Antibody Fv design against an acidic face of a DUF1659 protein

This site on a DUF1659 domain-containing protein from Eubacteriales is crowded with carboxylates and offers little hydrophobic surface. Exposed acids are well hydrated, so a binder must replace the water it strips from them while finding something to pack against. The structures and outcomes that follow all come from computation, and none has been measured.

Target sequence: MVLESREFPSALQLVYDMGTDGDGKKITRRRSYSNVKPDAVDQDLYDVAITLIGLQTNVANQILVNEKTELVNV

Starting Fv: VH: EVQLVESGGGLVQPGGSLRLSCAASGFTFSYYSSVWVRQAPGKGLEWVAFISSDGSSTYYADTMKGRFTISRDNSKNTLYLQMNSLRAEDTAVYYCTRGLGGRRFGAVWGQGTLVTVSS VL: DIQMTQSPSSLSASVGDRVTITCSASSSIFRIYWYQQKPGKSPKPWIYRTSNLDSGVPSRFSGSGSGTDFTLTISSLQPEDFATYYCQHDYTKTPTFGQGTKVEIK

Numbering runs sequentially along each chain. Binder residues are marked heavy or light, and unmarked residues belong to the target. At the start, heavy CDR-H1 meets strand residues E4 to R6 and V72, CDR-H2 meets loop residue D39, and the light chain covers V41, helical D42 to D44, and E67. Each mutant is compared with its parent, the best design up to that point.

Mutant 1. Heavy R103->Y with light T92->A seems not to matter for predicted binding. Heavy R103 in CDR-H3 only grazes E7, and tyrosine finds no steady partner. In CDR-L3, light A92 packs against Q43 as threonine does, suggesting that a small side chain suffices. The parent stays.

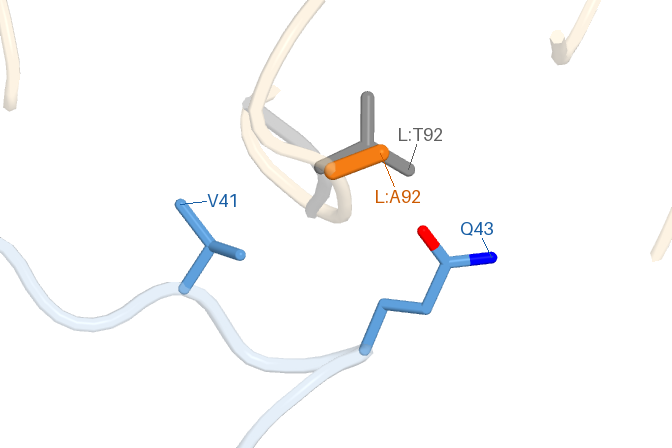
Light T92->A beside V41 and Q43, with the old side chain gray, the new one orange and target residues blue. In every panel, a dashed line is a polar contact in that particular model; some don't hold up in repeat predictions, and the text doesn't count them.

Mutant 2. Following heavy S53->Y and heavy F105->W, the Fv is predicted to bind more strongly. In CDR-H2, tyrosine reaches E7 and P38 where serine has no lasting contact, and heavy S33 gains hydrogen bonds to E7. Heavy 105 stays clear of the target with either ring. Aromatic packing against proline is a plausible source of the gain, though neither change is tested alone. Both carry forward.

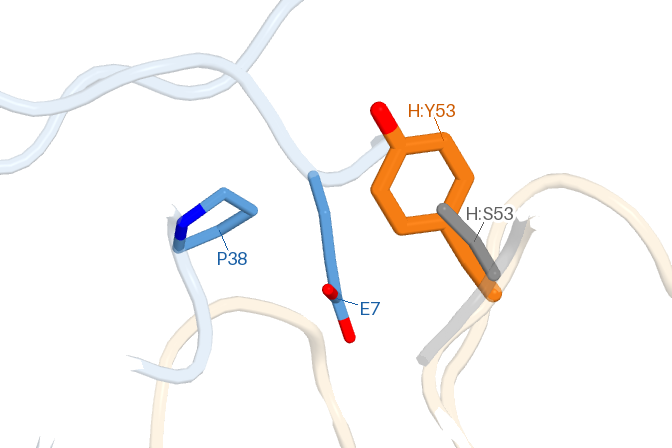
Heavy S53->Y with target E7 and P38.

Mutant 3. Predicted affinity after heavy S33->A stands far below the parent's. This CDR-H1 serine hydrogen-bonds to E7 through its backbone and side chain, and the alanine mutant cannot be placed reliably on the target. Only a hydroxyl is removed, which suggests that E7 needs a polar partner here. Serine stays.

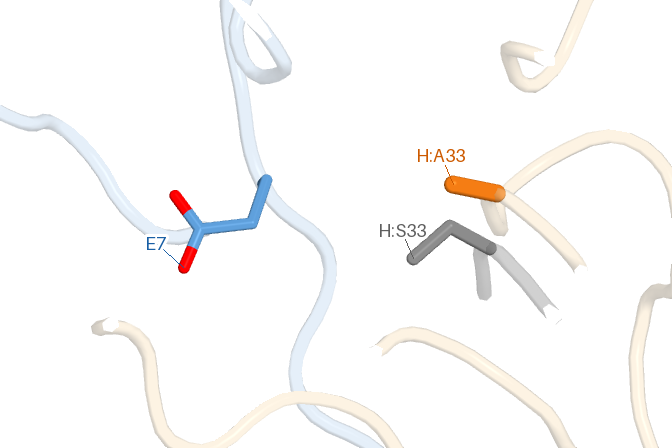
Heavy S33->A with target E7.

Mutant 4. Next come light R49->H and light Y91->W, which are predicted to hurt binding severely. In the parent, light R49 in CDR-L2 forms a salt bridge with E67, while light Y91 in CDR-L3 packs against D42 and Q43 and bonds to the Q43 backbone. The mutant has no dependable binding mode. Lost charge or added bulk could be responsible, and neither change is kept.

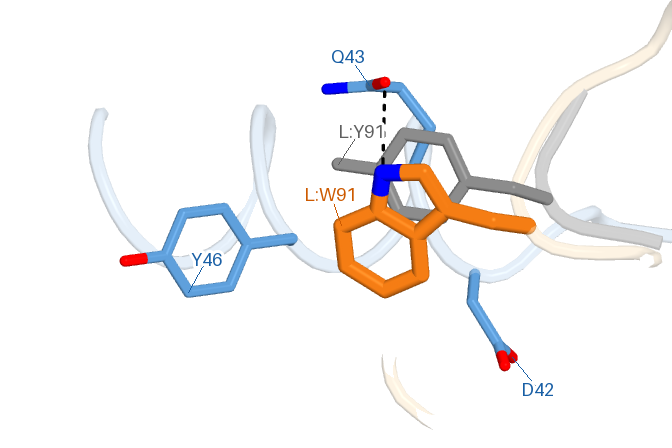
Light Y91->W with target D42, Q43 and Y46.

Mutant 5. With heavy G101->R and light R31->W, modelled binding stays about where it was. The new arginine only brushes E7 and T69, and tryptophan in CDR-L1 trades the D42 salt bridge for a glancing contact. Heavy Y31 also leaves E4 and V72, and heavy S33 loses its backbone bond to E7. The contacts do not explain why these losses are tolerated. The parent stands.

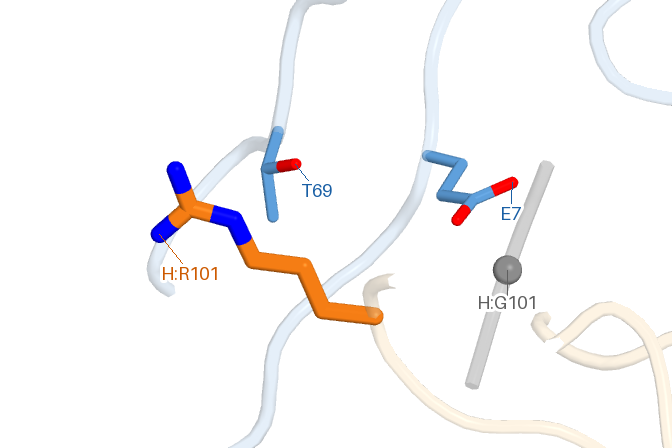
Heavy G101->R near E7 and T69, with the old binder laid onto the new pose.

Mutant 6. As far as predicted binding goes, heavy F27->L with light D90->S is roughly neutral. Either residue at heavy 27 just skims E4, while serine removes a negative charge close to D42. The pose shifts: heavy R103 hydrogen-bonds to S10 and the P38 backbone, and heavy Y32 meets E7, but heavy Y31 and Y53 lose packing. Gains and losses may cancel, and the parent is retained.

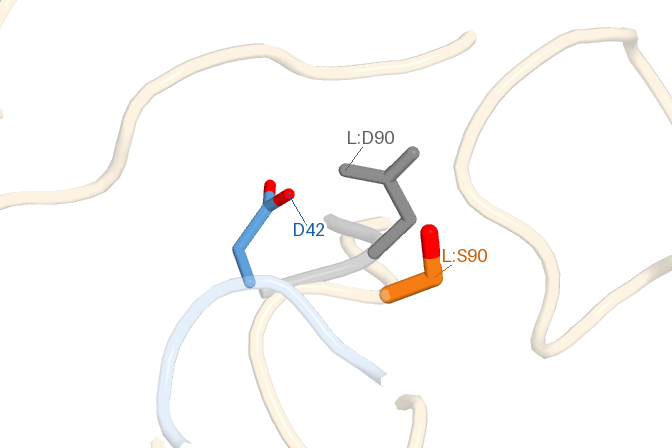
Light D90->S with target D42.

Mutant 7. Heavy F27->R with light T92->H seems very damaging to predicted binding. The parent's heavy F27 hardly reaches E4 and its light T92 rests on Q43, but no convincing complex emerges for the mutant. Phenylalanine here commonly supports the CDR-H1 fold, which arginine might disturb; alternatively, histidine may crowd Q43. Both changes are dropped.

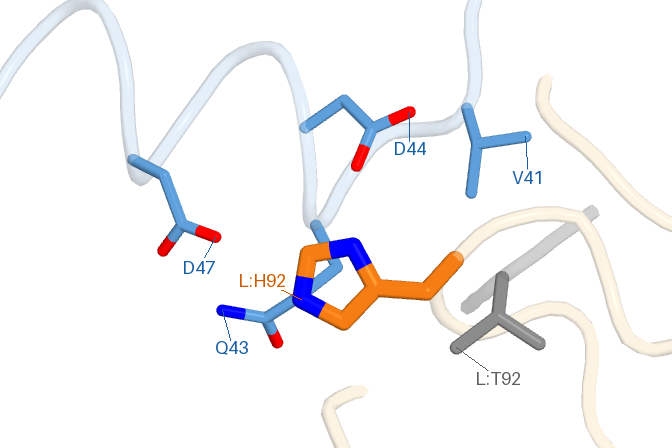
Light T92->H with target V41, Q43, D44 and D47.

Mutant 8. Following light R31->N and light Y91->L, the Fv is expected to bind more weakly. Asparagine cannot form a salt bridge with D42, leucine lacks the flat ring that lies against D42 and Q43, and the mutant's placement is uncertain. Mutant 5 tolerates losing that bridge, which casts suspicion on leucine without isolating it. The parent remains.

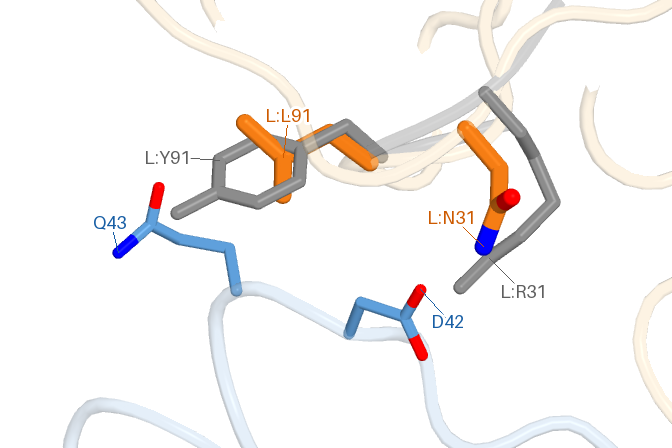
Light Y91->L and light R31->N with target D42 and Q43.

Mutant 9. Computed affinity after light D90->H and light Y91->T falls below the parent's. Histidine removes the like charge beside D42 but makes only faint contact. Threonine keeps the backbone bond and packing at Q43 while giving up D42. The lost ring coverage may outweigh both the charge relief and a new bond from heavy R103 to the A40 backbone. Neither change is kept.

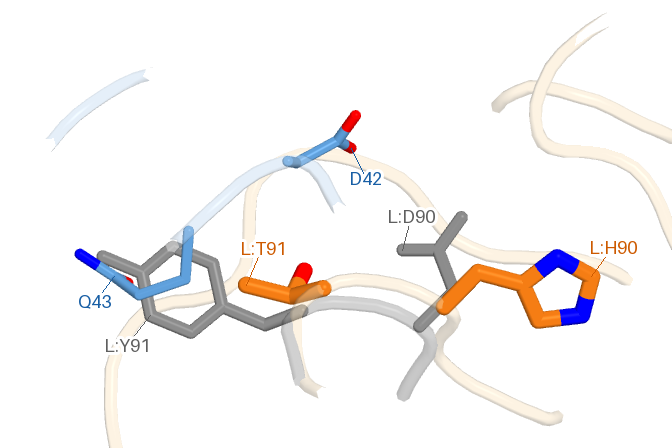
Light Y91->T and light D90->H with target D42 and Q43.

Mutant 10. Consider heavy Y31->F with light R31->K, which is predicted to help binding. Phenylalanine in CDR-H1 keeps tyrosine's packing on E4, R6 and V72 and adds V74, while lysine preserves the D42 salt bridge. A ring without a hydroxyl plausibly suits the valines and the aliphatic stems of the charged residues, although lysine may also contribute. This becomes the parent.

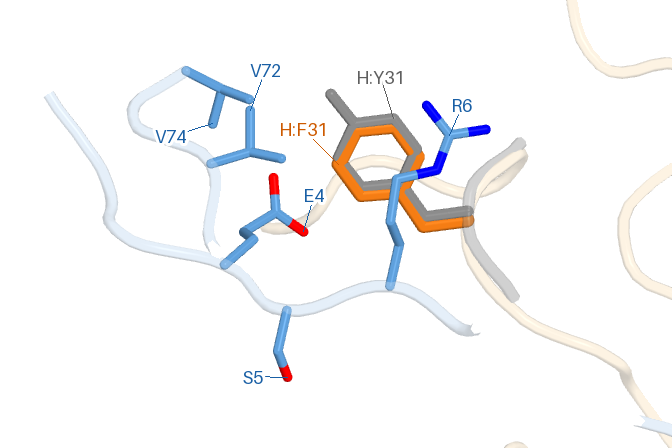
Heavy Y31->F with target E4, S5, R6, V72 and V74.

Mutant 11. When it comes to heavy F31->Q, predicted binding gets worse. Packing on E4, R6, V72 and V74 disappears, the pose moves, and glutamine is left grazing F8. A flexible amide appears to be a poor substitute for a nonpolar ring on this patch. Phenylalanine stays.

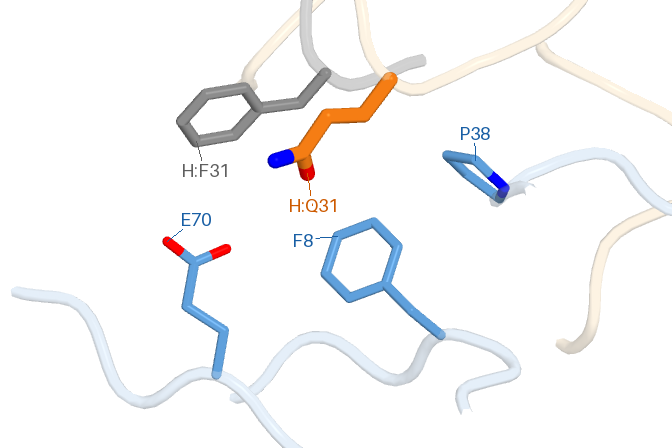
Heavy F31->Q with F8, P38 and E70, the old binder laid onto the new pose.

Mutant 12. For modelled binding, heavy L100->V is about neutral. This CDR-H3 leucine only brushes S5, and the shorter valine has no steady contact, so there is probably little to lose. The parent is unchanged.

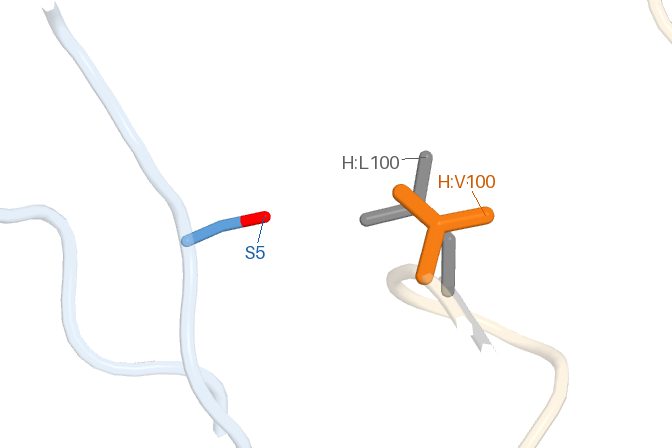
Heavy L100->V with target S5.

Mutant 13. Light Y91->N with light T92->L seems to hurt predicted binding badly. Together they alter the CDR-L3 surface that covers D42 and Q43, and no trustworthy pose results. Removing the ring and enlarging its neighbour could each spoil the fit at the start of the helix. Neither carries forward.

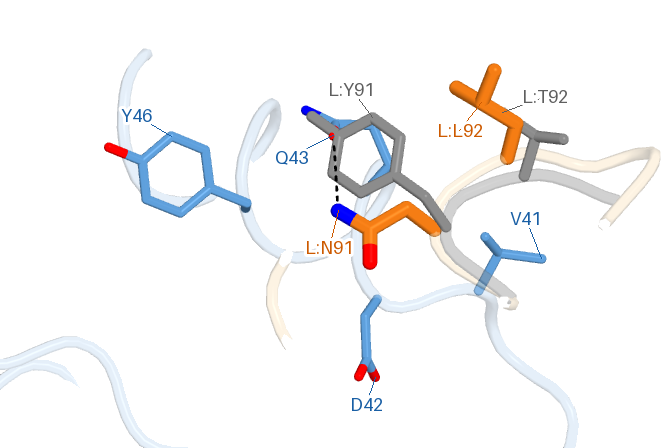
Light Y91->N and light T92->L with target V41, D42, Q43 and Y46.

Mutant 14. Following heavy L100->I, the Fv is predicted to bind about as strongly as before. Isoleucine skims S5 just as leucine does. Taken with the valine result, this suggests a peripheral position indifferent to aliphatic shape. Leucine is retained.

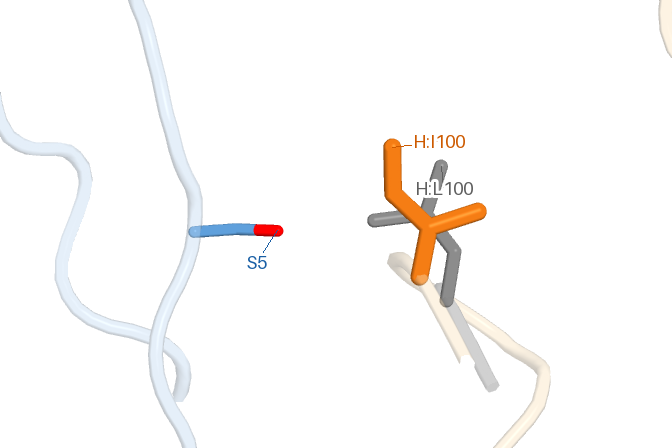
Heavy L100->I with target S5.

Mutant 15. Predicted affinity after heavy F31->W and light K31->R stands far below the parent's. Tryptophan touches the same residues as phenylalanine, and arginine keeps the D42 bridge. Elsewhere, heavy Y32 gains packing on S5 and light F30 loses Y46. These small differences do not explain so large a drop. Arginine is present in earlier parents, so tryptophan's bulk is a suspect, though unproven. The parent holds.

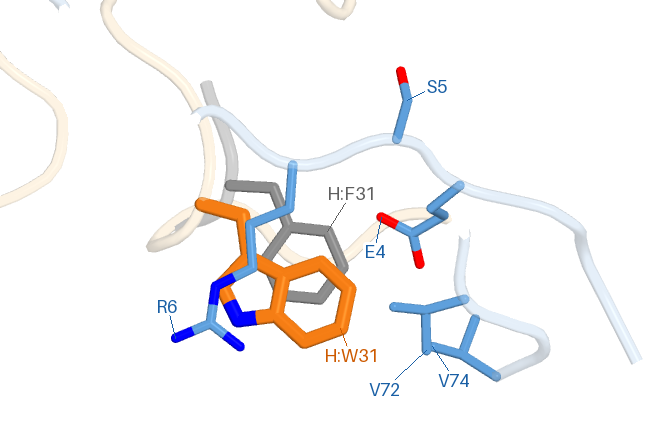
Heavy F31->W with target E4, S5, R6, V72 and V74.

Mutant 16. Take heavy F31->H, which is predicted to weaken binding. Histidine packs against R6 and hydrogen-bonds to it but gives up E4, V72 and V74. As with glutamine, polarity seems unable to replace broad nonpolar coverage. Phenylalanine remains.

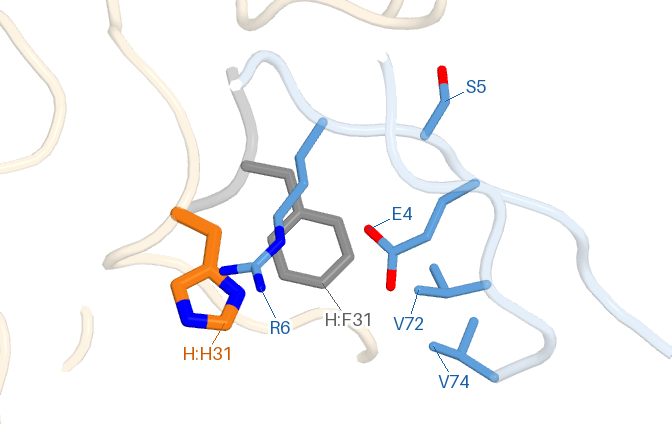
Heavy F31->H with target E4, S5, R6, V72 and V74.

Mutant 17. With heavy Y32->K, computed binding gets better. Tyrosine in CDR-H1 hydrogen-bonds to E4 and the S5 backbone; lysine lets go of E4 and engages S5 through both backbone and side chain. Heavy F31 gains a backbone bond with E7, and heavy Y53 and Y59 pick up packing on P38 and D39. Lysine forms no salt bridge, so the gain may reflect closer seating and general attraction to the acidic surface. This change carries forward.

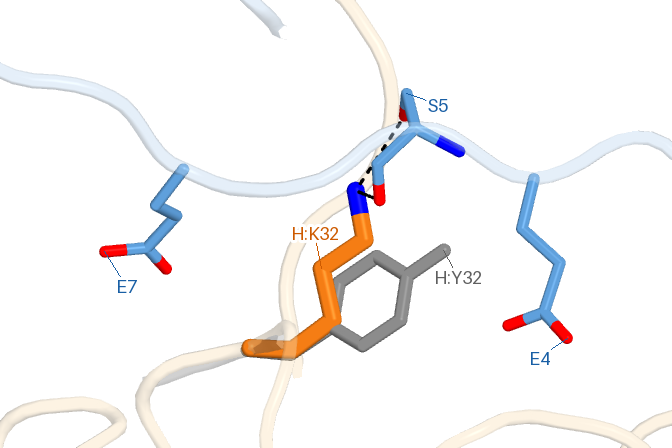
Heavy Y32->K with target E4, S5 and E7.

Mutant 18. For predicted binding, heavy R104->Y with light Y91->N is detrimental. Heavy R104 in CDR-H3 lightly touches P38 through V41, whereas tyrosine finds no stable contact. Asparagine hydrogen-bonds to Q43, but the ring's packing is gone and light T92 leaves Q43. A new salt bridge from heavy R103 to E67 apparently cannot compensate. The parent is kept.

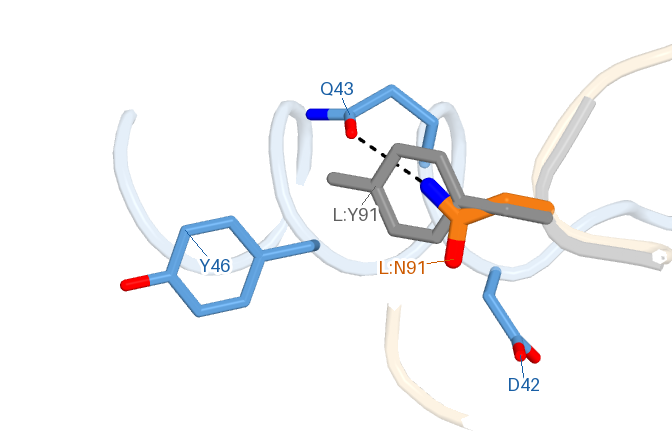
Light Y91->N with target D42, Q43 and Y46.

The best design overall is mutant 17, carrying heavy Y31->F, Y32->K, S53->Y and F105->W with light R31->K. Its modelled interface is confident, and it is predicted to bind far better than the start.

Final Fv: VH: EVQLVESGGGLVQPGGSLRLSCAASGFTFSFKSSVWVRQAPGKGLEWVAFISYDGSSTYYADTMKGRFTISRDNSKNTLYLQMNSLRAEDTAVYYCTRGLGGRRWGAVWGQGTLVTVSS VL: DIQMTQSPSSLSASVGDRVTITCSASSSIFKIYWYQQKPGKSPKPWIYRTSNLDSGVPSRFSGSGSGTDFTLTISSLQPEDFATYYCQHDYTKTPTFGQGTKVEIK

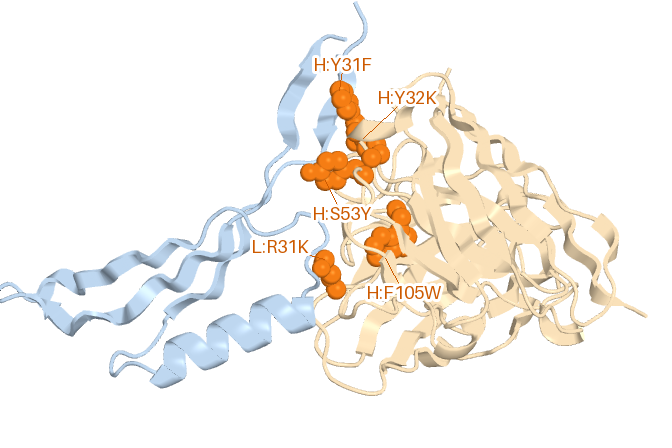
The final complex, with the target pale blue, the binder pale orange and side chains that differ from the start as orange spheres.

The predictions favor a binder that lays rings on this target's scarce nonpolar surface and gives its polar groups well-placed partners. On the heavy chain, that means phenylalanine at 31 over E4, R6, V72 and V74, lysine at 32 for S5, a serine hydroxyl at 33 for E7, and tyrosine at 53 against P38. Heavy T28 hydrogen-bonds to E4 and heavy S57 and Y59 to D39, though these positions are untested.

On the light chain, the predictions favor tyrosine at 91 across D42 and Q43: every mutant replacing it fares worse, although each carries a second change. Light 92 appears best kept small. Light K31, R49 and K93 pair with D42, E67 and D44, but the D42 bridge does not look indispensable.

The models argue against polar residues at heavy 31 and against removing the heavy S33 hydroxyl, and less certainly against tryptophan at heavy 31 or light 91. They show no clear reward for aliphatic swaps at heavy 100, or for the mutants that add charge at heavy 101 or remove it at light 90, so charge matching alone looks insufficient on this acidic face.